The target was a lipoprotein with a Yx(FWY)xxD motif from Actinomycetota, possibly a single domain of it.

Target sequence: MGTATGEYGTYLTADDGKAVYLWEGDHSGTSACSGACAGAWPPVLTDGAPHAGSGVATGQLGTVKRSDGTTQVTYAGHPLYYYAGDGSAGSTNGEGSKGFGAAWWLVAPGGTAVMEKDESPSPTDSSSSDDGGY

Starting antibody Fv, numbered sequentially along each chain: VH: DVQLQESGPSLVKPSQTLSLTCSVTGDSITKEEWSWIRKFPGNRLEYMGFVSSSGRTYYNPSLKSRISITRDTSKNQYYLDLNSVTTEDTATYYCANTPVDYWGQGTLVTVSA VL: DIVLTQSPATLSVTPGNSVSLSCRASQSIKNNLHWYQQKSHESPRLLIKYASMLQSGIPSRFSGSGSGTDFTLSINSVETEDFGMYFCQQERDEIQTFGGGTKLEIK

Computed backbone of the complex, before any changes:
């Protein structure tokens, strides 16, 4: 796992330099994106302990078991995904997508979502007047 | 290989409910997200809504109070109910997966008195 | 809602010539734009995902380009089997939408 810098800040990448995303449809750290969702947003899979590169907090890395028995990398409890529309390193075309009913965000090294409209590090609206929750 | 087949009436009277069934073979409907799409005369396509693998639904706001998408996992089928139809609902109705890659054959439903 | 506007509505072409079909989004959808072909009496067929990703089994004469709001489907050397309707679709938003279509017909 590494990092890169895009137009909205620093974000996590997989070892091949491709951007990785969290999904707001994943509740309580479960990996809920399956089937056609996983075709559009392939999970970042691992056979063992994930490795932190420069700028990545090793203590935030983890894993979750998917329903098909594969093991997915997590960061700060968020299951990580690629975006099938990202053809190469440097592409971040998945940022801000709402495909499959919930938002997809790049992940900051601190473990929060990188939001394209807001430089605030909060992935929630708890610091605003809205109490809509997650 | 996944296959989808629409079934239901070809003629519905105004103010009635249009009800269609999509039968899915080759995969479990609980593992995928499934949608309804319609094609109007004049070739305009409208995405109507979908049901997620967890059973959550999303509906096009233009249809919000009239549409219901449900499923029966024991029959591997999902359903469209469109209430209070008018002649404007005459269209070919397709079931499809999400993202849309596999389409059923389509079924023409005419709304006429 | 994200509106997709396709132009032209109808495009007449002699087989062997090349054409380009336009799709414009009302707001940025980055590369989340897919192209479908629908021939008479058939279900739509996916041609291109994510603006430029040609699908398996689709002839290489088809190609896609664009990002943000402006997208193009190109067909080099149109063949008689290519006549029909072409639709663009976005899946970036919670509610997917289609363009109005372009009819490709023989000149």
């Amino acid at each position: 796992m590494g990092t890169a810098t895009g137009e909205y800040g620093t974000y996590l990448t997989a070892d091949d330099g491709k951007a990785v995303y969290l999904w707001e449809g994943d509740h309580s750290g479960t990996s809920a994106c399956s089937g056609a969702c996983a075709g559009a947003w392939p999970p970042v899979l691992t056979d063992g302990a994930p490795h932190a590169g420069s700028g990545v907090a090793t203590g935030q890395l983890g894993t979750v078991k998917r329903s098909d028995g594969t093991t997915q990398v997590t960061y700060a409890g968020h299951p990580l995904y690629y975006y099938a529309g990202d053809g190469s390193a440097g592409s971040t075309n998945g940022e801000g997508s709402k495909g499959f009913g919930a938002a997809w965000w790049l992940v900051a090294p601190g473990g929060t979502a990188v939001m394209e409209k807001d430089e605030s590090p909060s992935p929630t609206d708890s610091s605003s007047s809205d109490d809509g929750g997650y | 290989d996944v296959q989808l087949q629409e079934s239901g009436p070809s003629l519905v009277k105004p103010s009635q409910t249009l009800s269609l069934t999509c039968s899915v073979t080759g995969d479990s409907i609980t593992k995928e997200e499934w949608s309804w799409i319609r094609k109007f005369p004049g070739n305009r396509l409208e995405y109507m809504g979908f049901v997620s693998s967890s059973g959550r639904t999303y509906y096009n706001p233009s249809l919000k109070s009239r549409i219901s998408i449900t499923r029966d996992t024991s029959k591997n089928q999902y359903y469209l109910d469109l209430n209070s139809v008018t002649t404007e609902d005459t269209a070919t109705y397709y079931c499809a997966n999400t993202p849309v890659d596999y389409w059923g054959q389509g079924t023409l439903v005419t709304v006429s008195a | 809602d994200i509106v997709l506007t396709q132009s032209p509505a109808t495009l007449s072409v002699t087989p062997g010539n090349s054409v380009s079909l336009s799709c414009r989004a009302s707001q940025s959808i980055k590369n989340n734009l897919h192209w479908y072909q629908q021939k008479s009496h058939e279900s739509p067929r996916l041609l291109i995902k994510y603006a430029s990703m040609l699908q398996s089994g689709i002839p290489s004469r088809f190609s896609g380009s664009g990002s943000g709001t402006d997208f193009t489907l190109s067909i080099n050397s149109v063949e008689t089997e290519d006549f029909g309707m072409y639709f663009c679709q976005q899946e970036r938003d919670e509610i997917q939408t289609f363009g109005g279509g372009t009819k490709l017909e023989i000149k």

All structures and effects on binding described here were inferred by computation, not observed.

The first mutant, heavy-chain Y58Q/P99N, was predicted to bind more tightly than the starting design. In CDR-H2, Y58 had packed against target G101, whereas glutamine only grazed F100 and G101. In CDR-H3, P99 had rested on target A36 and F100, and asparagine kept only A36. These contacts did not explain the gain. Both substitutions were carried forward, and the mutant became the incumbent.

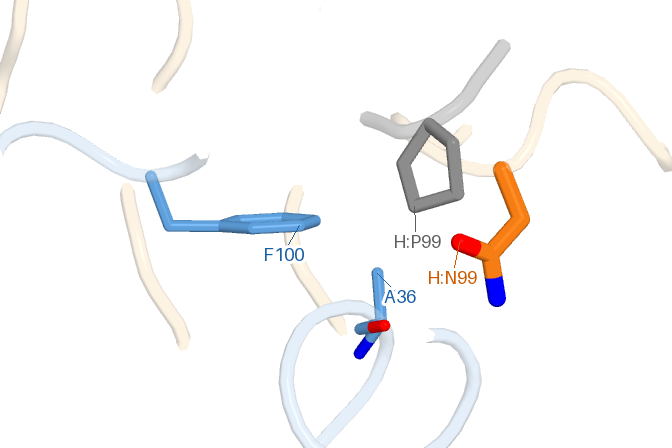
Heavy-chain P99N beside target A36 and F100, with the old side chain gray, the new one orange and target residues blue. In every panel, a dashed line is a polar contact in that particular model; a bond that most other predictions lack is treated as absent in the text.

Heavy-chain E33S/light-chain N31R was expected to be a far weaker binder than the incumbent. Heavy-chain E33 had packed on target A36, while light-chain N31, in CDR-L1, had hydrogen-bonded to the backbone of target G85 and lain against N93. No reliable pose emerged. Arginine may have been too long to replace a short amide so close to the target backbone.

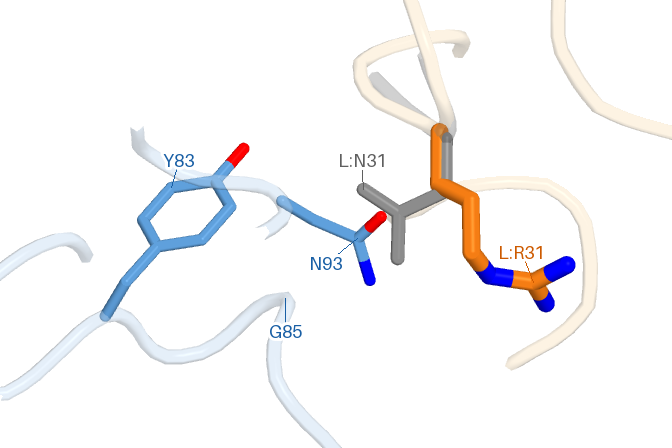
Light-chain N31R with target Y83, G85 and N93.

Heavy-chain E32P/light-chain Y50T was predicted to impair binding severely. Heavy-chain position 32 remained at the fringe of the interface. Light-chain Y50, in CDR-L2, had covered target Y83, A84 and G85, but threonine reached only G85. Hydrogen bonds to target S34 and N93 also disappeared, suggesting that the broad ring helped to seat the whole antibody.

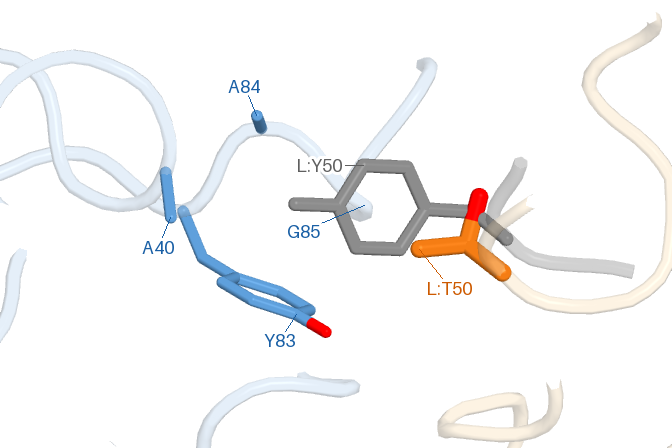
Light-chain Y50T with target A40, Y83, A84 and G85.

Much weaker binding was predicted for heavy-chain E32Y/light-chain S28N. Heavy-chain E32, in CDR-H1, had brushed target G35 and A36, whereas tyrosine made no lasting contact, nor did either residue at light-chain position 28. Light-chain K30 lost a hydrogen bond to target Y8, but such small changes hardly accounted for the outcome.

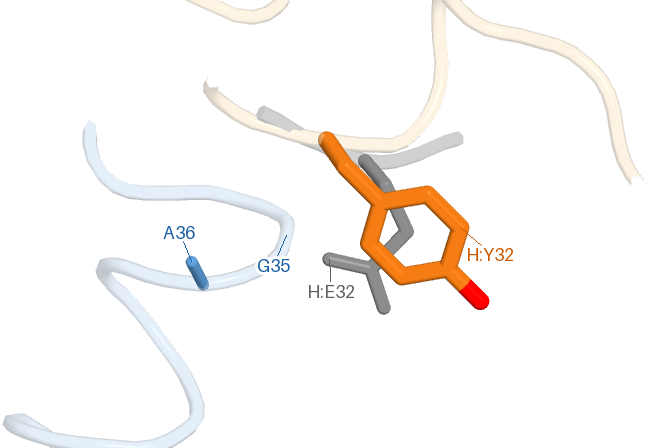
Heavy-chain E32Y with target G35 and A36.

Heavy-chain S53F/light-chain N32Y was predicted to bind far more weakly. Heavy-chain S53 had hydrogen-bonded to target S34, and light-chain N32 to target Y83. With large rings replacing both small polar residues, the complex could not be modelled with confidence. Lost bonds or crowding at either site could have been responsible.

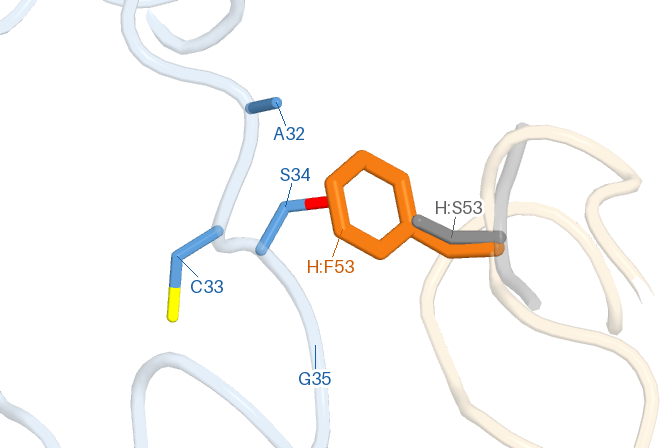
Heavy-chain S53F, laid onto the earlier design's pose, with target A32, C33, S34 and G35.

Light-chain Y50I/E94D was expected to be a much weaker binder. Isoleucine retained target A84 and G85 but lost Y83, while the shorter acid at position 94, in CDR-L3, moved from target K98 to G101. The hydrogen bond to target S34 was lost too. As with threonine, a branched side chain seemed a poor replacement for the flat tyrosine ring.

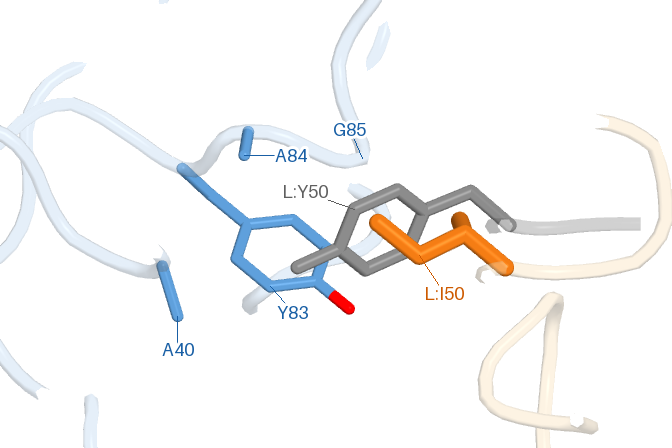
Light-chain Y50I with target A40, Y83, A84 and G85.

A large loss of binding was predicted for light-chain Y50N/D93W, and no dependable pose was found. Asparagine lacked the ring that had spanned target Y83 to G85, and tryptophan added bulk where D93 had only skimmed target K98 and G99. The pattern pointed to a need for Y50, although it was never replaced alone.

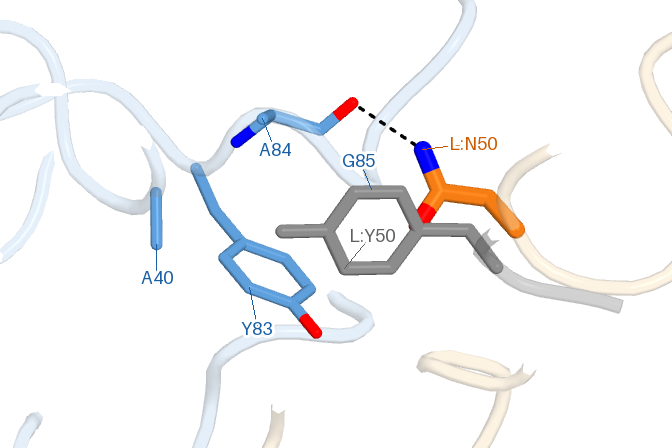
Light-chain Y50N with target A40, Y83, A84 and G85.

Heavy-chain Q58Y/light-chain N31L was predicted to impair binding greatly. The restored heavy-chain tyrosine packed on target G101 again. Light-chain L31 still lay against target N93 but could not hydrogen-bond to the G85 backbone, and light-chain R92 lost its backbone bond to target G99. Since the starting design had accommodated Y58, loss of the amide was the likelier cause.

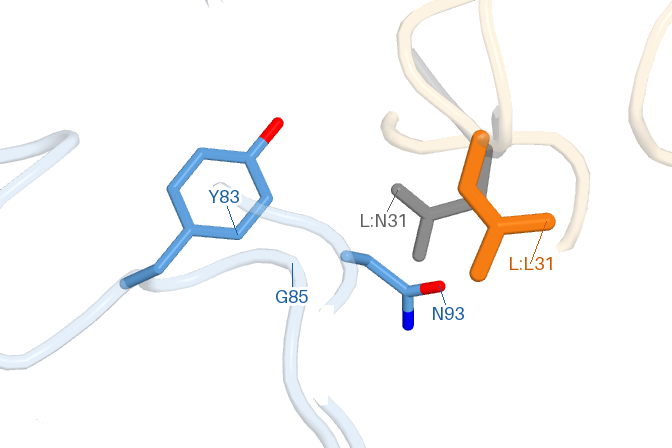
Light-chain N31L with target Y83, G85 and N93.

Heavy-chain S53H/light-chain D93S was predicted to bind about as tightly as the incumbent, and was not retained. Histidine preserved the hydrogen bond to target S34 and added packing on A32, while serine, like aspartate, barely reached target K98 and G99. Heavy-chain position 53 apparently had room for a ring that could hydrogen-bond.

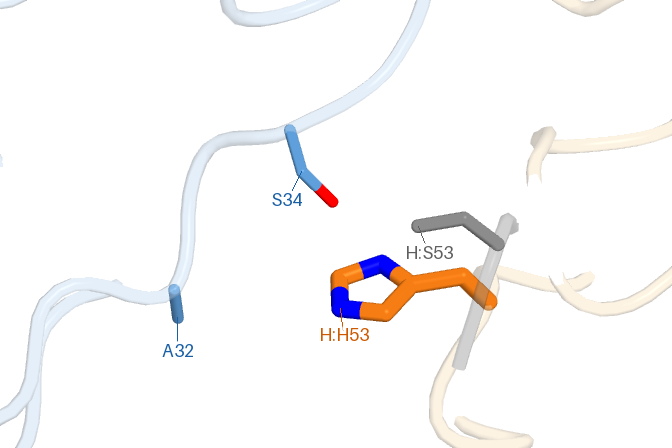
Heavy-chain S53H with target A32 and S34.

Heavy-chain E33F/N99I left predicted binding essentially unchanged and was also set aside. Phenylalanine exchanged the glutamate's contact with target A36 for C37 and F100, and isoleucine packed on A36 as asparagine had. This largely nonpolar patch seemed to accept hydrophobic residues, although any benefit may have been offset by the loss of the bond between light-chain K30 and target Y8.

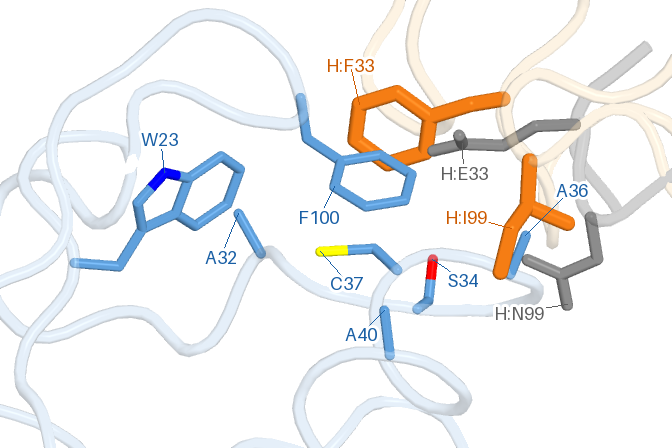
Heavy-chain E33F/N99I with target W23, A32, S34, A36, C37, A40 and F100.

Heavy-chain E33V/light-chain M53T was expected to be a weaker binder. Valine packed on target F100 in place of A36, and threonine lost the contact that the longer methionine had made with target G85. The pose shifted, and hydrogen bonds to target S34, N93 and G99 were lost. Shortening either side chain might have unsettled the fit.

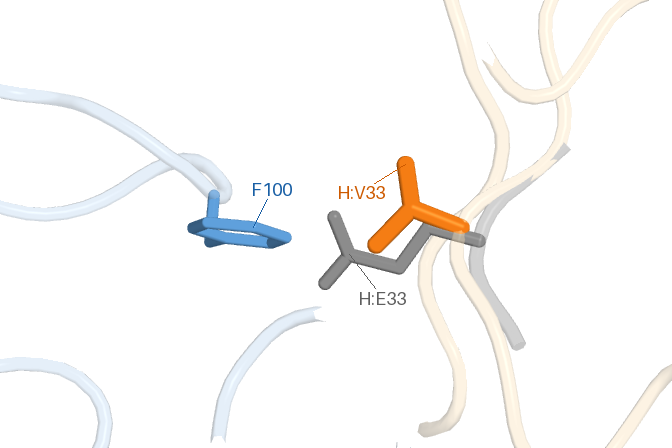
Heavy-chain E33V with target F100, the old binder laid onto the new pose.

Heavy-chain S53A/light-chain R92K was predicted to bind more weakly. Alanine, having no hydroxyl, lost target S34. Light-chain R92, in CDR-L3, had packed on target G96 and S97, formed a salt bridge with E116, and hydrogen-bonded to the backbone of N93, E95, K98 and G99, as well as to S97. Lysine kept only the E95, K98 and E116 interactions, and the pose shifted. Charge alone seemed unable to replace the flat guanidinium group with its several hydrogen-bond donors.

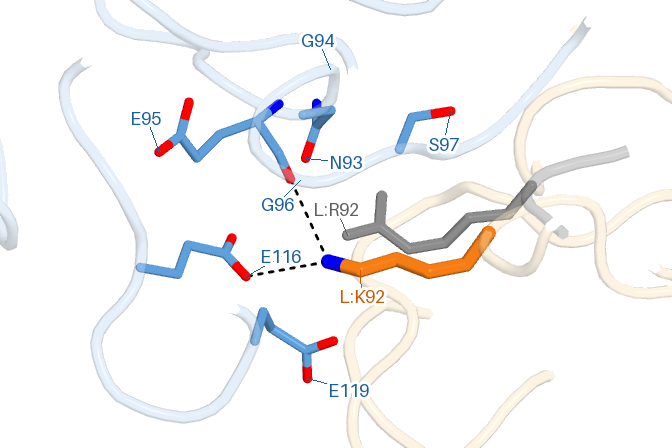
Light-chain R92K with target N93, G94, E95, G96, S97, E116 and E119.

Heavy-chain N99K/light-chain S28W was predicted to impair binding sharply, and gave no trustworthy pose. Heavy-chain N99 had sat against target A36, whereas light-chain S28 had no persistent contact. A long, charged lysine may have suited this nonpolar site less well than proline, asparagine or isoleucine, but the tryptophan could also have contributed.

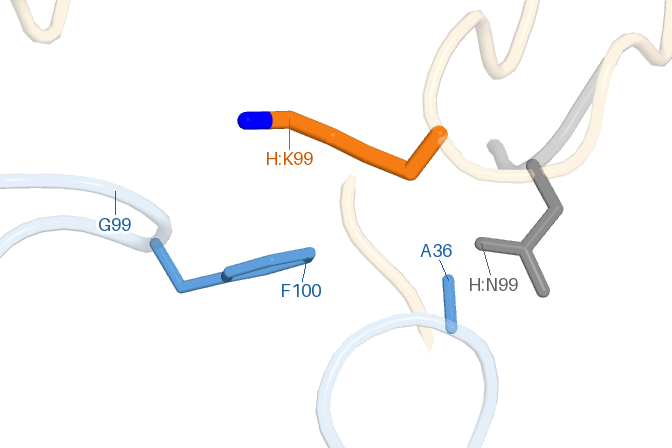
Heavy-chain N99K with target A36, G99 and F100.

Weaker binding was expected of light-chain E91T/R92V. Position 91 stayed in only glancing contact with the target. Of the arginine's interactions, valine preserved just the backbone-to-backbone bond with target K98, which needs no particular side chain. Light-chain K30 and N32 gained bonds to the backbone of target E95 and N93, respectively, apparently without making up the loss.

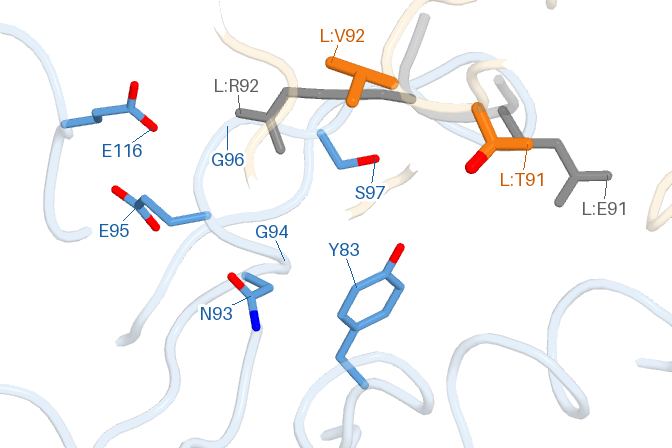
Light-chain E91T/R92V with target Y83, N93, G94, E95, G96, S97 and E116.

Heavy-chain E32L/light-chain R92S was predicted to bind much more weakly, and its pose remained uncertain. Serine was presumably too short to reproduce the arginine's network along the target loop. Leucine removed the acid near target G35 and A36, which may also have mattered, since proline and tyrosine there had likewise accompanied large predicted losses.

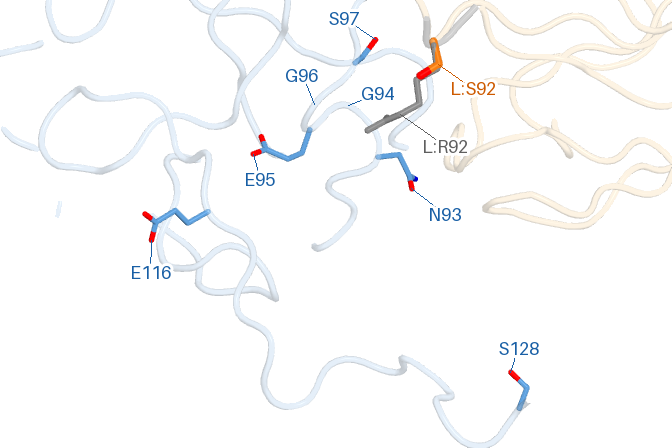
Light-chain R92S with target N93, G94, E95, G96, S97, E116 and S128.

Heavy-chain R56Y/light-chain D93L was expected to be a weaker binder. Heavy-chain R56, in CDR-H2, had grazed target W23, and tyrosine grazed G101 instead. Leucine touched target K98 and G99 as lightly as aspartate had. Both substitutions removed a peripheral charge, but the contacts offered no clear explanation.

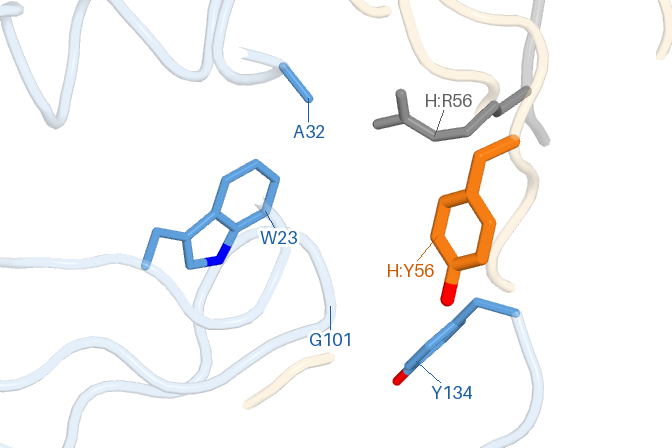
Heavy-chain R56Y with target W23, A32, G101 and Y134.

Heavy-chain S53T/Q58I was predicted to improve binding and became the incumbent. Threonine kept the hydrogen bond to target S34 and also packed against it, plausibly through its extra methyl group. Isoleucine packed on target G101, which glutamine had only brushed, and light-chain E94 moved from target K98 to G101. Both substitutions added modest nonpolar contact, so neither could be credited alone.

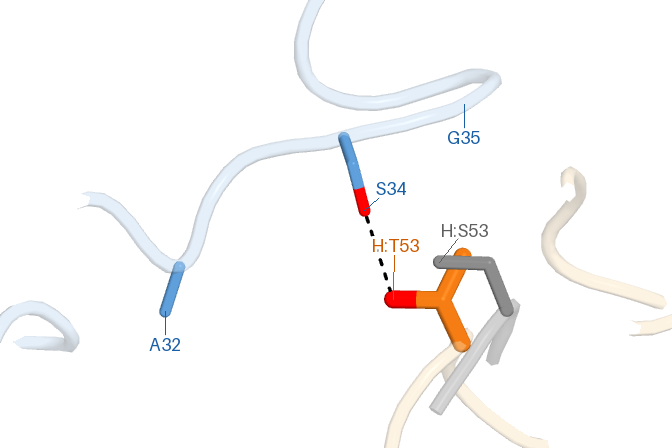
Heavy-chain S53T with target A32, S34 and G35.

This mutant was the best design overall. It differed from the start by heavy-chain S53T/Y58I/P99N and was predicted to bind far more tightly, with a confidently modelled interface.

Final sequence: VH: DVQLQESGPSLVKPSQTLSLTCSVTGDSITKEEWSWIRKFPGNRLEYMGFVSTSGRTIYNPSLKSRISITRDTSKNQYYLDLNSVTTEDTATYYCANTNVDYWGQGTLVTVSA VL: DIVLTQSPATLSVTPGNSVSLSCRASQSIKNNLHWYQQKSHESPRLLIKYASMLQSGIPSRFSGSGSGTDFTLSINSVETEDFGMYFCQQERDEIQTFGGGTKLEIK

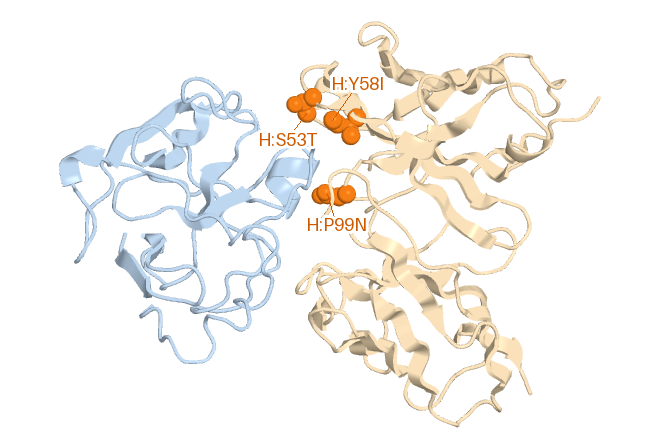
The whole final complex, with the target pale blue, the binder pale orange and side chains that differ from the start as orange spheres.

For this target, the predictions favored a light chain that gripped the exposed loops. This meant arginine at 92 to hydrogen-bond along target N93 to G99, tyrosine at 50 to cover Y83 to G85, and asparagines at 31 and 32 to bond to G85 and Y83. Light-chain K30 linked target Y8 and E116 in the final model. On the heavy chain, they favored a hydrogen-bonding residue such as threonine at 53 for target S34, isoleucine at 58 against G101, an uncharged residue at 99 against A36, and the original E32 beside G35 and A36, with E33, F50 and T98 packing around F100. With the caution that all substitutions were tested in pairs, the predictions argued against shrinking light-chain Y50 or R92, giving up the hydrogen bonds of light-chain N31, N32 or heavy-chain position 53, and placing a long, charged side chain against target A36 at heavy-chain position 99.